A protein surface that mixes nonpolar and charged side chains sets a binder two tasks: covering the oily parts, and leaving the charges either paired or in contact with water. The site here, on a bacterial GIY-YIG domain-containing protein, is such a surface, assembled from helices, strands and loops. The binder is a nanobody, whose variants are each ranked against the baseline, the best design so far. All structures and outcomes reflect a computed picture of the interface, and none is a laboratory measurement.

Target sequence: MARRPHYHVYVIELSKDVLLEPRFRKSNPDYVEGQPCVYVGMTGLDPDVRFDKHKAGIQANRYVTKYGLRLLPDLYEGFNPMRYEDAQAREVEIGIDLRSAGFGVWQA

Starting nanobody: QLQLVESGGGLVQAGGSMRLSCAASGTVNIFGTGWHRQAPGKQRELVAKIIADFTTYDDSVKGRFTISRDNTKNTVYLQMNSLKVEDTAVYYCAAYELGSSGRTYWGQGTQVTVSS

Computed backbone of the complex, before any changes:
């Protein structure tokens, strides 16, 4: 039995080469050229461990495997850890906020 | 709640430089900070913002102004170089709260007056 909340939201910077992916562009109609591109996710793991798994292709998002550069803890560390449902809601809100700031965002 | 305290404004000659500071107190879920300005008879407009370590500038200040953060002092700065009379305005520090109903928190404003 878990003694405390252990779910984490996280944000990964993606190489702007991800803008060559038509589905990424389609998901970001309000993208402002020159702004960052990111992946927003959630995990029961430490975000560092989850990022390593993505880069290794293990239960991974293909954009993070191919284009992932680094974690951006300033955008998420203050929320963690959380219960599952809270992390789920937070993941959605981060995506909305970053898109409204002109970022390109991918979420699963 | 979050409080923002600006400092560093004043009178400066055209071509001069000035640095504004904004110290934040309190802990809320902020995903970005920025500087806005309001000239007499005009609407408040974005000057610069920083989200994580990504910066955005209004075209009118690009290459002349620099926004930066000092993580150890919980402070954001606006370095203003090559100042023009057109930069005369009240400058406001802003903090952008994360969330679908997120708020913008505002400082009191600091006057910058650029004389010819």

Residues are numbered sequentially along each chain, without an antibody numbering scheme.

Round 1 changes the binder by L98F, and a large enhancement of binding is predicted. In the CDR3 loop, the binder's Leu98 lies against the target's helical residues Phe79, Ile94 and Asp97. Phenylalanine keeps these and also reaches Leu75, which suggests that its broad ring covers the patch more fully. Elsewhere, binder Phe31 gains contact with target Asp97, and binder Lys49 forms a hydrogen bond to the backbone of target Ala101. L98F enters the baseline.

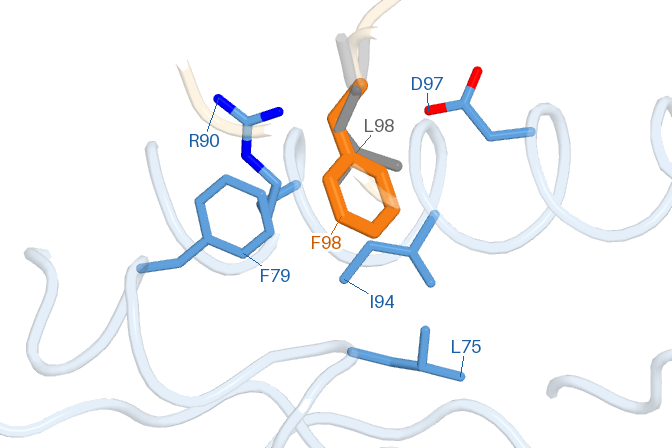
L98F beside target Leu75, Phe79, Arg90, Ile94 and Asp97, with the old side chain gray, the new one orange and target residues blue. These views use one predicted model apiece and draw its polar contacts as dashes; a bond that most other predictions lack is treated as absent in the text.

Round 2 sets T56N against the baseline, and predicted binding is about equivalent. Thr56 in CDR2 hydrogen-bonds to Gln35 in a target loop, whereas asparagine only grazes it. The bond may be worth little because water can replace it. Threonine stays.

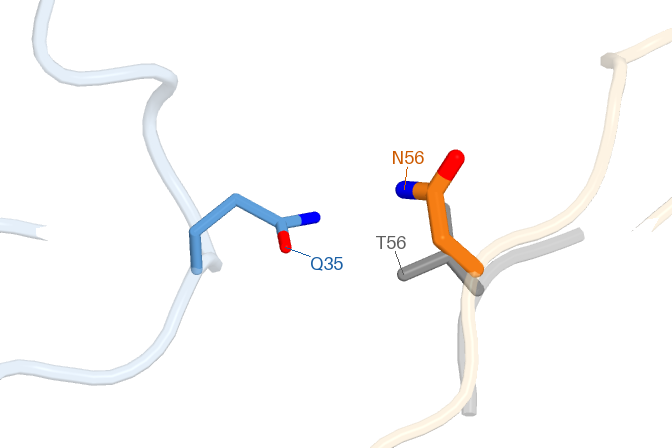
T56N beside target Gln35.

Round 3 looks at F54A, which is predicted to reduce binding sharply. Phe54 in CDR2 nestles among target Glu13, Pro36, Leu72 and Phe103. With alanine the binder cannot be placed reliably, plausibly because a methyl group leaves most of that space empty.

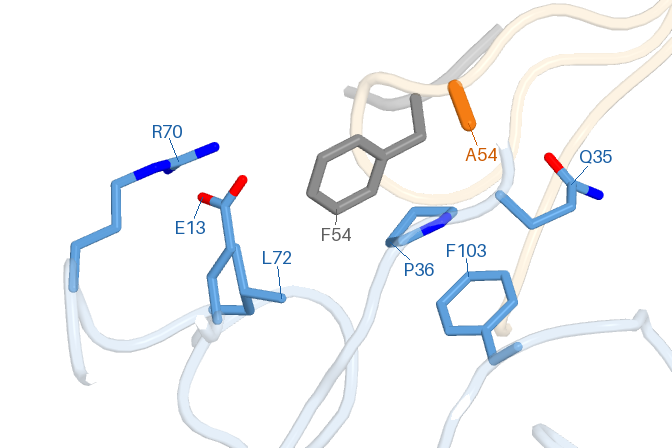
F54A among target Glu13, Gln35, Pro36, Arg70, Leu72 and Phe103.

In round 4, the F54I variant is expected to bind far more weakly than the baseline. The ring's contacts give way to an uncertain binding arrangement. Isoleucine is strongly hydrophobic, so oiliness alone seems insufficient here.

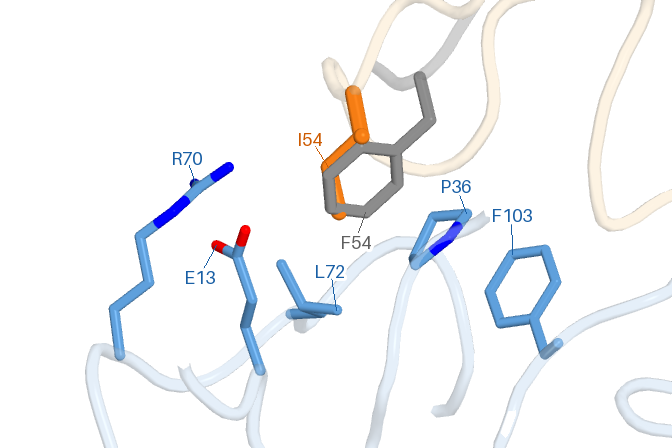
F54I among target Glu13, Pro36, Arg70, Leu72 and Phe103.

After A52W in round 5, the binder is predicted to hold much more loosely. Ala52 in CDR2 sits against target Leu75, and tryptophan leaves no dependable model of the complex. Its bulky indole probably cannot fit where a methyl group does. Ala52 is kept.

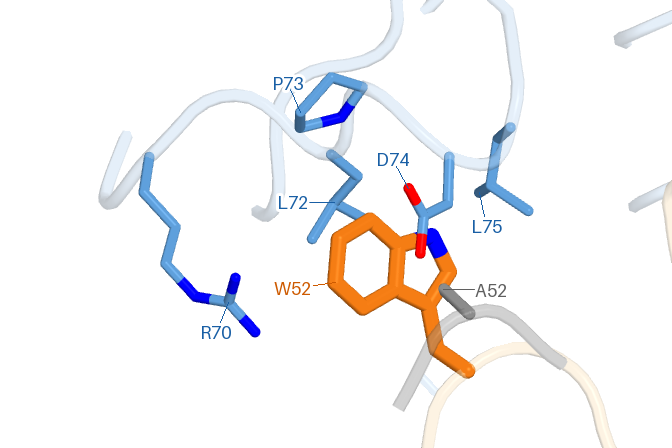
A52W near target Arg70, Leu72, Pro73, Asp74 and Leu75.

Introduced in round 6, F54V produces a large loss in predicted binding. Again no trustworthy placement emerges. Valine, like isoleucine, branches close to the backbone and presumably cannot span the surface that the ring covers.

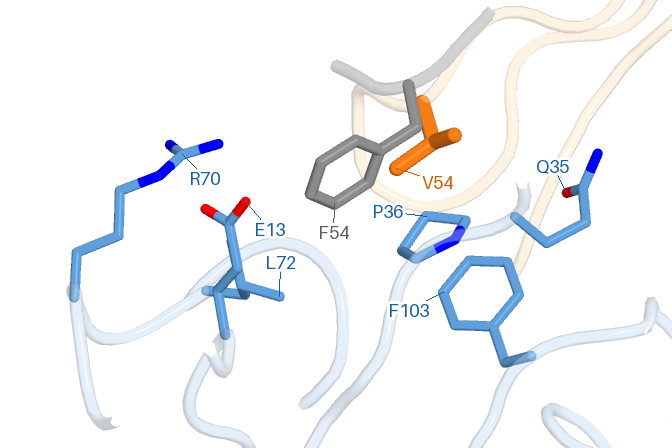
F54V laid onto the earlier design's pose, with target Glu13, Gln35, Pro36, Arg70, Leu72 and Phe103.

Round 7 changes the binder by S100T, with essentially no net effect on modelled binding. Both serine and threonine at this CDR3 position only brush target Glu93, so the added methyl apparently finds nothing to cover. Serine stays.

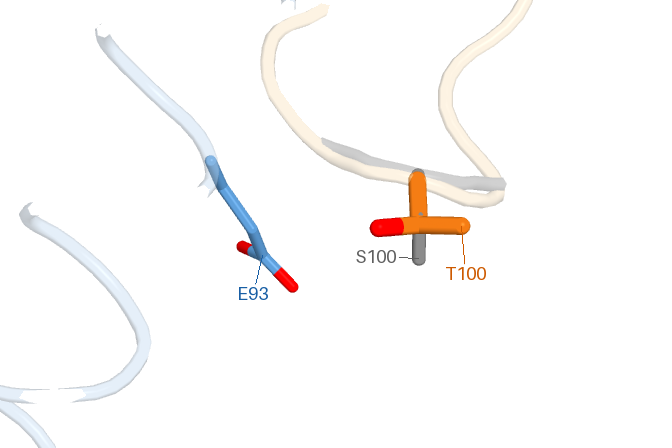
S100T beside target Glu93.

Round 8 compares G99N with the baseline, and the two are predicted to be roughly equivalent. Gly99 in CDR3 makes a backbone hydrogen bond to target Asp97. Asparagine keeps it and adds another to Glu93. A new hydrogen bond may only repay the cost of removing water from its partners, and this substitution is not carried forward.

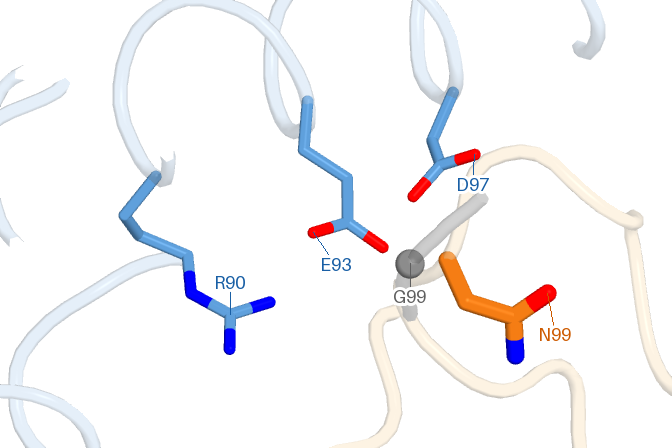
G99N near target Arg90, Glu93 and Asp97.

Round 9 examines D53E, and the prediction is reduced binding. Asp53 in CDR2 forms a salt bridge with Arg70 on a target strand, and so does glutamate. The contacts do not explain the loss, though a longer, more flexible side chain may cost more to hold in place.

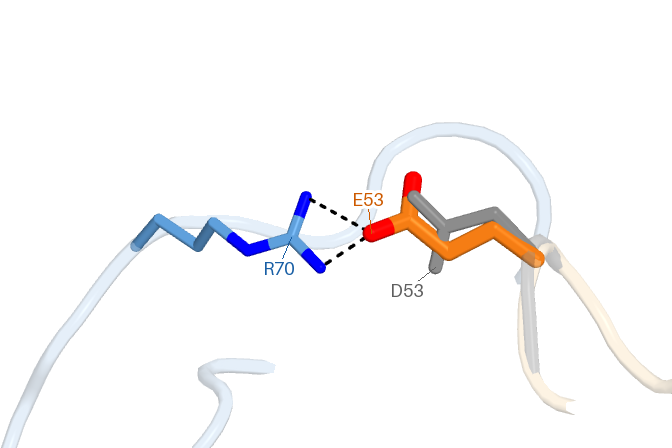
D53E beside target Arg70.

In round 10, the F31A variant is computed to bind far more weakly than the baseline. Phe31 in CDR1 rests against target Asp97, while alanine scarcely reaches target Leu75. The hydrogen bond from binder Lys49 to target Ala101 also disappears. Position 31 seems to need more bulk than a methyl group supplies.

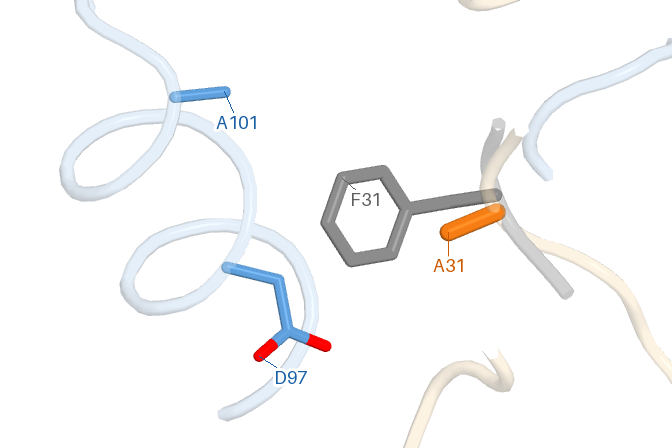
F31A near target Asp97 and Ala101.

After F98R in round 11, binding is expected to be much looser. The ring's contacts with target Leu75, Phe79, Ile94 and Asp97 are replaced by no credible arrangement. Arginine could in principle pair with Asp97, but burying its charge against the nonpolar neighbors probably costs too much.

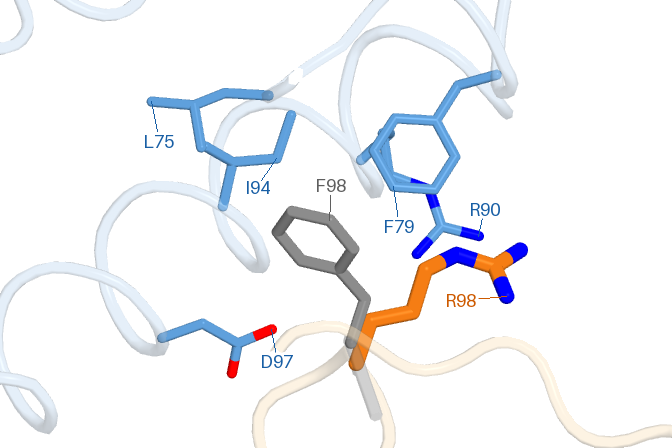
F98R among target Leu75, Phe79, Arg90, Ile94 and Asp97.

Introduced in round 12, F54M produces a steep drop in predicted binding. Methionine is nonpolar and reaches farther than valine or isoleucine, yet the binder's placement is again uncertain. Taken together, the variants at this position suggest that the surface around target Pro36, Leu72 and Phe103 needs a flat, rigid ring. Phe54 remains.

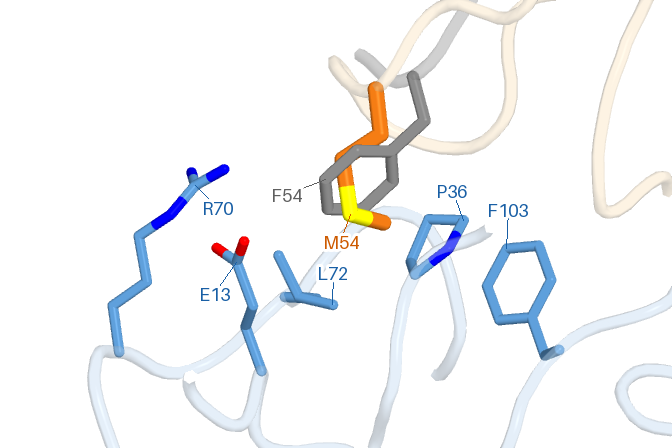
F54M among target Glu13, Pro36, Arg70, Leu72 and Phe103.

Round 13 changes the binder by T56A, with no appreciable effect on predicted binding. Alanine gives up the hydrogen bond to target Gln35 and hardly meets that residue. As with asparagine, the bond looks dispensable, and the baseline is unchanged.

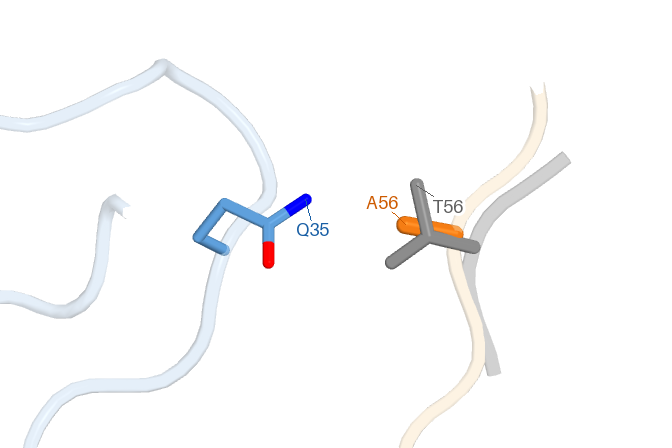
T56A beside target Gln35.

Round 14 sets F98Y against the baseline, and modelled binding is about equal. Tyrosine preserves the ring's contacts with target Leu75, Phe79, Ile94 and Asp97 and adds a hydrogen bond to the Leu75 backbone. Meanwhile, binder Phe54 loses contact with target Phe103. These changes may offset one another, or both may be minor. Phe98 stays.

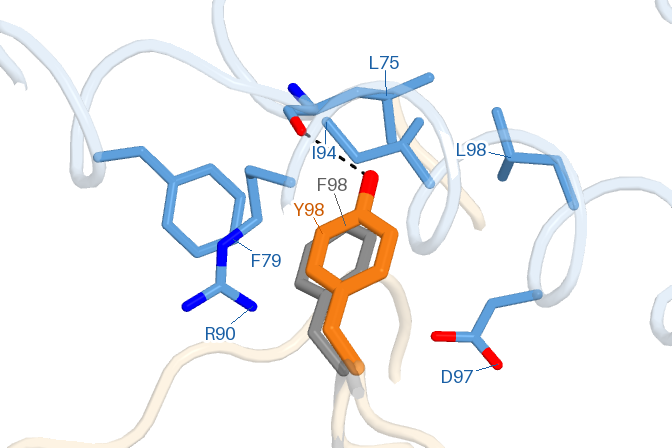
F98Y among target Leu75, Phe79, Arg90, Ile94, Asp97 and Leu98.

Round 15 looks at F31L, which is predicted to enhance binding. Where phenylalanine leans on target Asp97, leucine only skims target Leu75, Asp97 and Leu98. Binder Asn29 gains contact with target Gly78, and the bond from binder Lys49 to target Ala101 is lost. Alanine loses that bond too, so its loss alone cannot explain round 10. Leucine may keep enough bulk while letting CDR1 settle better, although its own light contacts do not account for the gain. F31L joins L98F in the baseline.

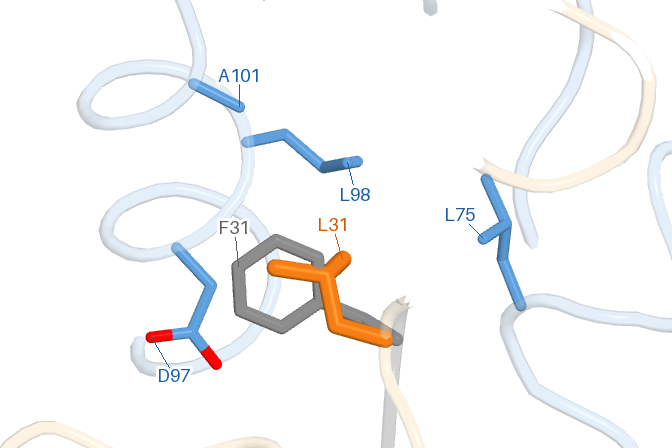
F31L near target Leu75, Asp97, Leu98 and Ala101.

In round 16, the F98V variant is predicted to bind far more weakly than this baseline. Binder Phe98 now lies against target Leu75, Phe79 and Asp97, and valine retains only Phe79. Binder Leu31 gains firmer contact with target Leu98, but this apparently cannot make up for so short a side chain on the helical patch.

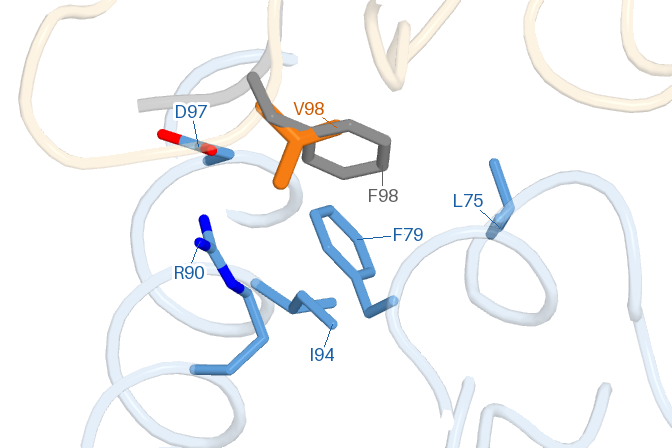
F98V among target Leu75, Phe79, Arg90, Ile94 and Asp97.

After D53G in round 17, the binder is expected to bind more loosely. Glycine gives up the salt bridge to target Arg70 and makes no lasting contact of its own. The salt bridge between binder framework Arg69 and target Asp74 goes as well. Lost charge pairing and a more flexible CDR2 could both contribute. Asp53 is kept.

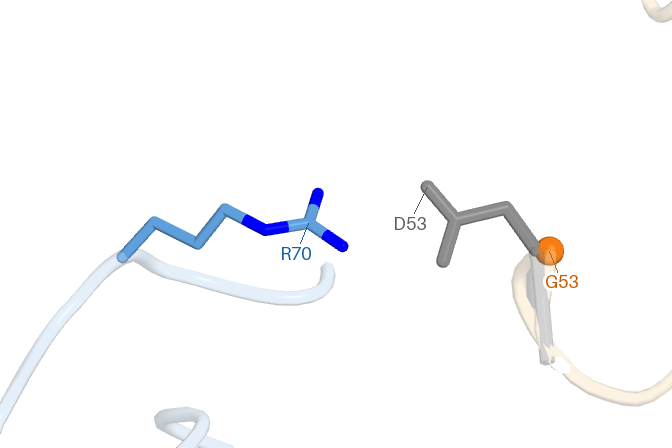
D53G beside target Arg70.

Introduced in round 18, R103K produces essentially no net change in predicted binding. Neither arginine nor lysine at this binder CDR3 position engages the target consistently, and the positive charge is conserved. Binder Phe98 picks up contact with target Ile94 without evident benefit, so the baseline stands.

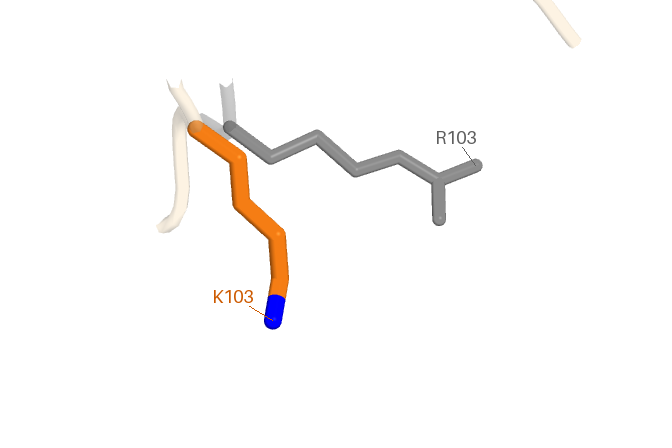
R103K, with no target residue close enough to be drawn.

The best design overall is L98F/F31L, which is predicted to bind far better than the start and has a confidently modelled interface.

Final nanobody: QLQLVESGGGLVQAGGSMRLSCAASGTVNILGTGWHRQAPGKQRELVAKIIADFTTYDDSVKGRFTISRDNTKNTVYLQMNSLKVEDTAVYYCAAYEFGSSGRTYWGQGTQVTVSS

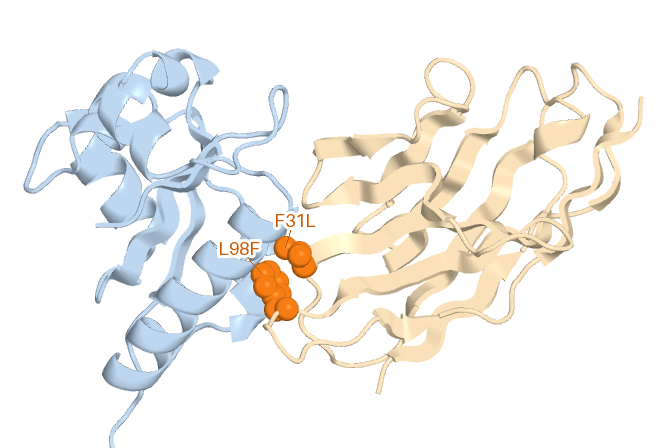
The final complex, with the target pale blue, the binder pale orange and the L98F/F31L side chains as orange spheres.

For this target, the predictions favor an interface carried by aromatic rings at binder positions 54 and 98. Phe54 meets target Glu13, Pro36, Leu72 and Phe103, and none of the nonaromatic replacements tried can stand in for it. Position 98 favors phenylalanine or tyrosine against target Leu75, Phe79 and Asp97. Around these anchors, the preferred binder has a small alanine at 52, leucine ahead of phenylalanine at 31, and aspartate at 53 to pair with target Arg70.

The same predictions argue against smaller aliphatic side chains or arginine at 98, great bulk at 52, alanine at 31, and either lengthening or removing the acidic side chain at 53. Binder positions 56, 99, 100 and 103 tolerate the substitutions tried, and added hydrogen bonds bring no clear computed gain. What the predictions favor most is nonpolar side chains of a size and shape that match the target's surface.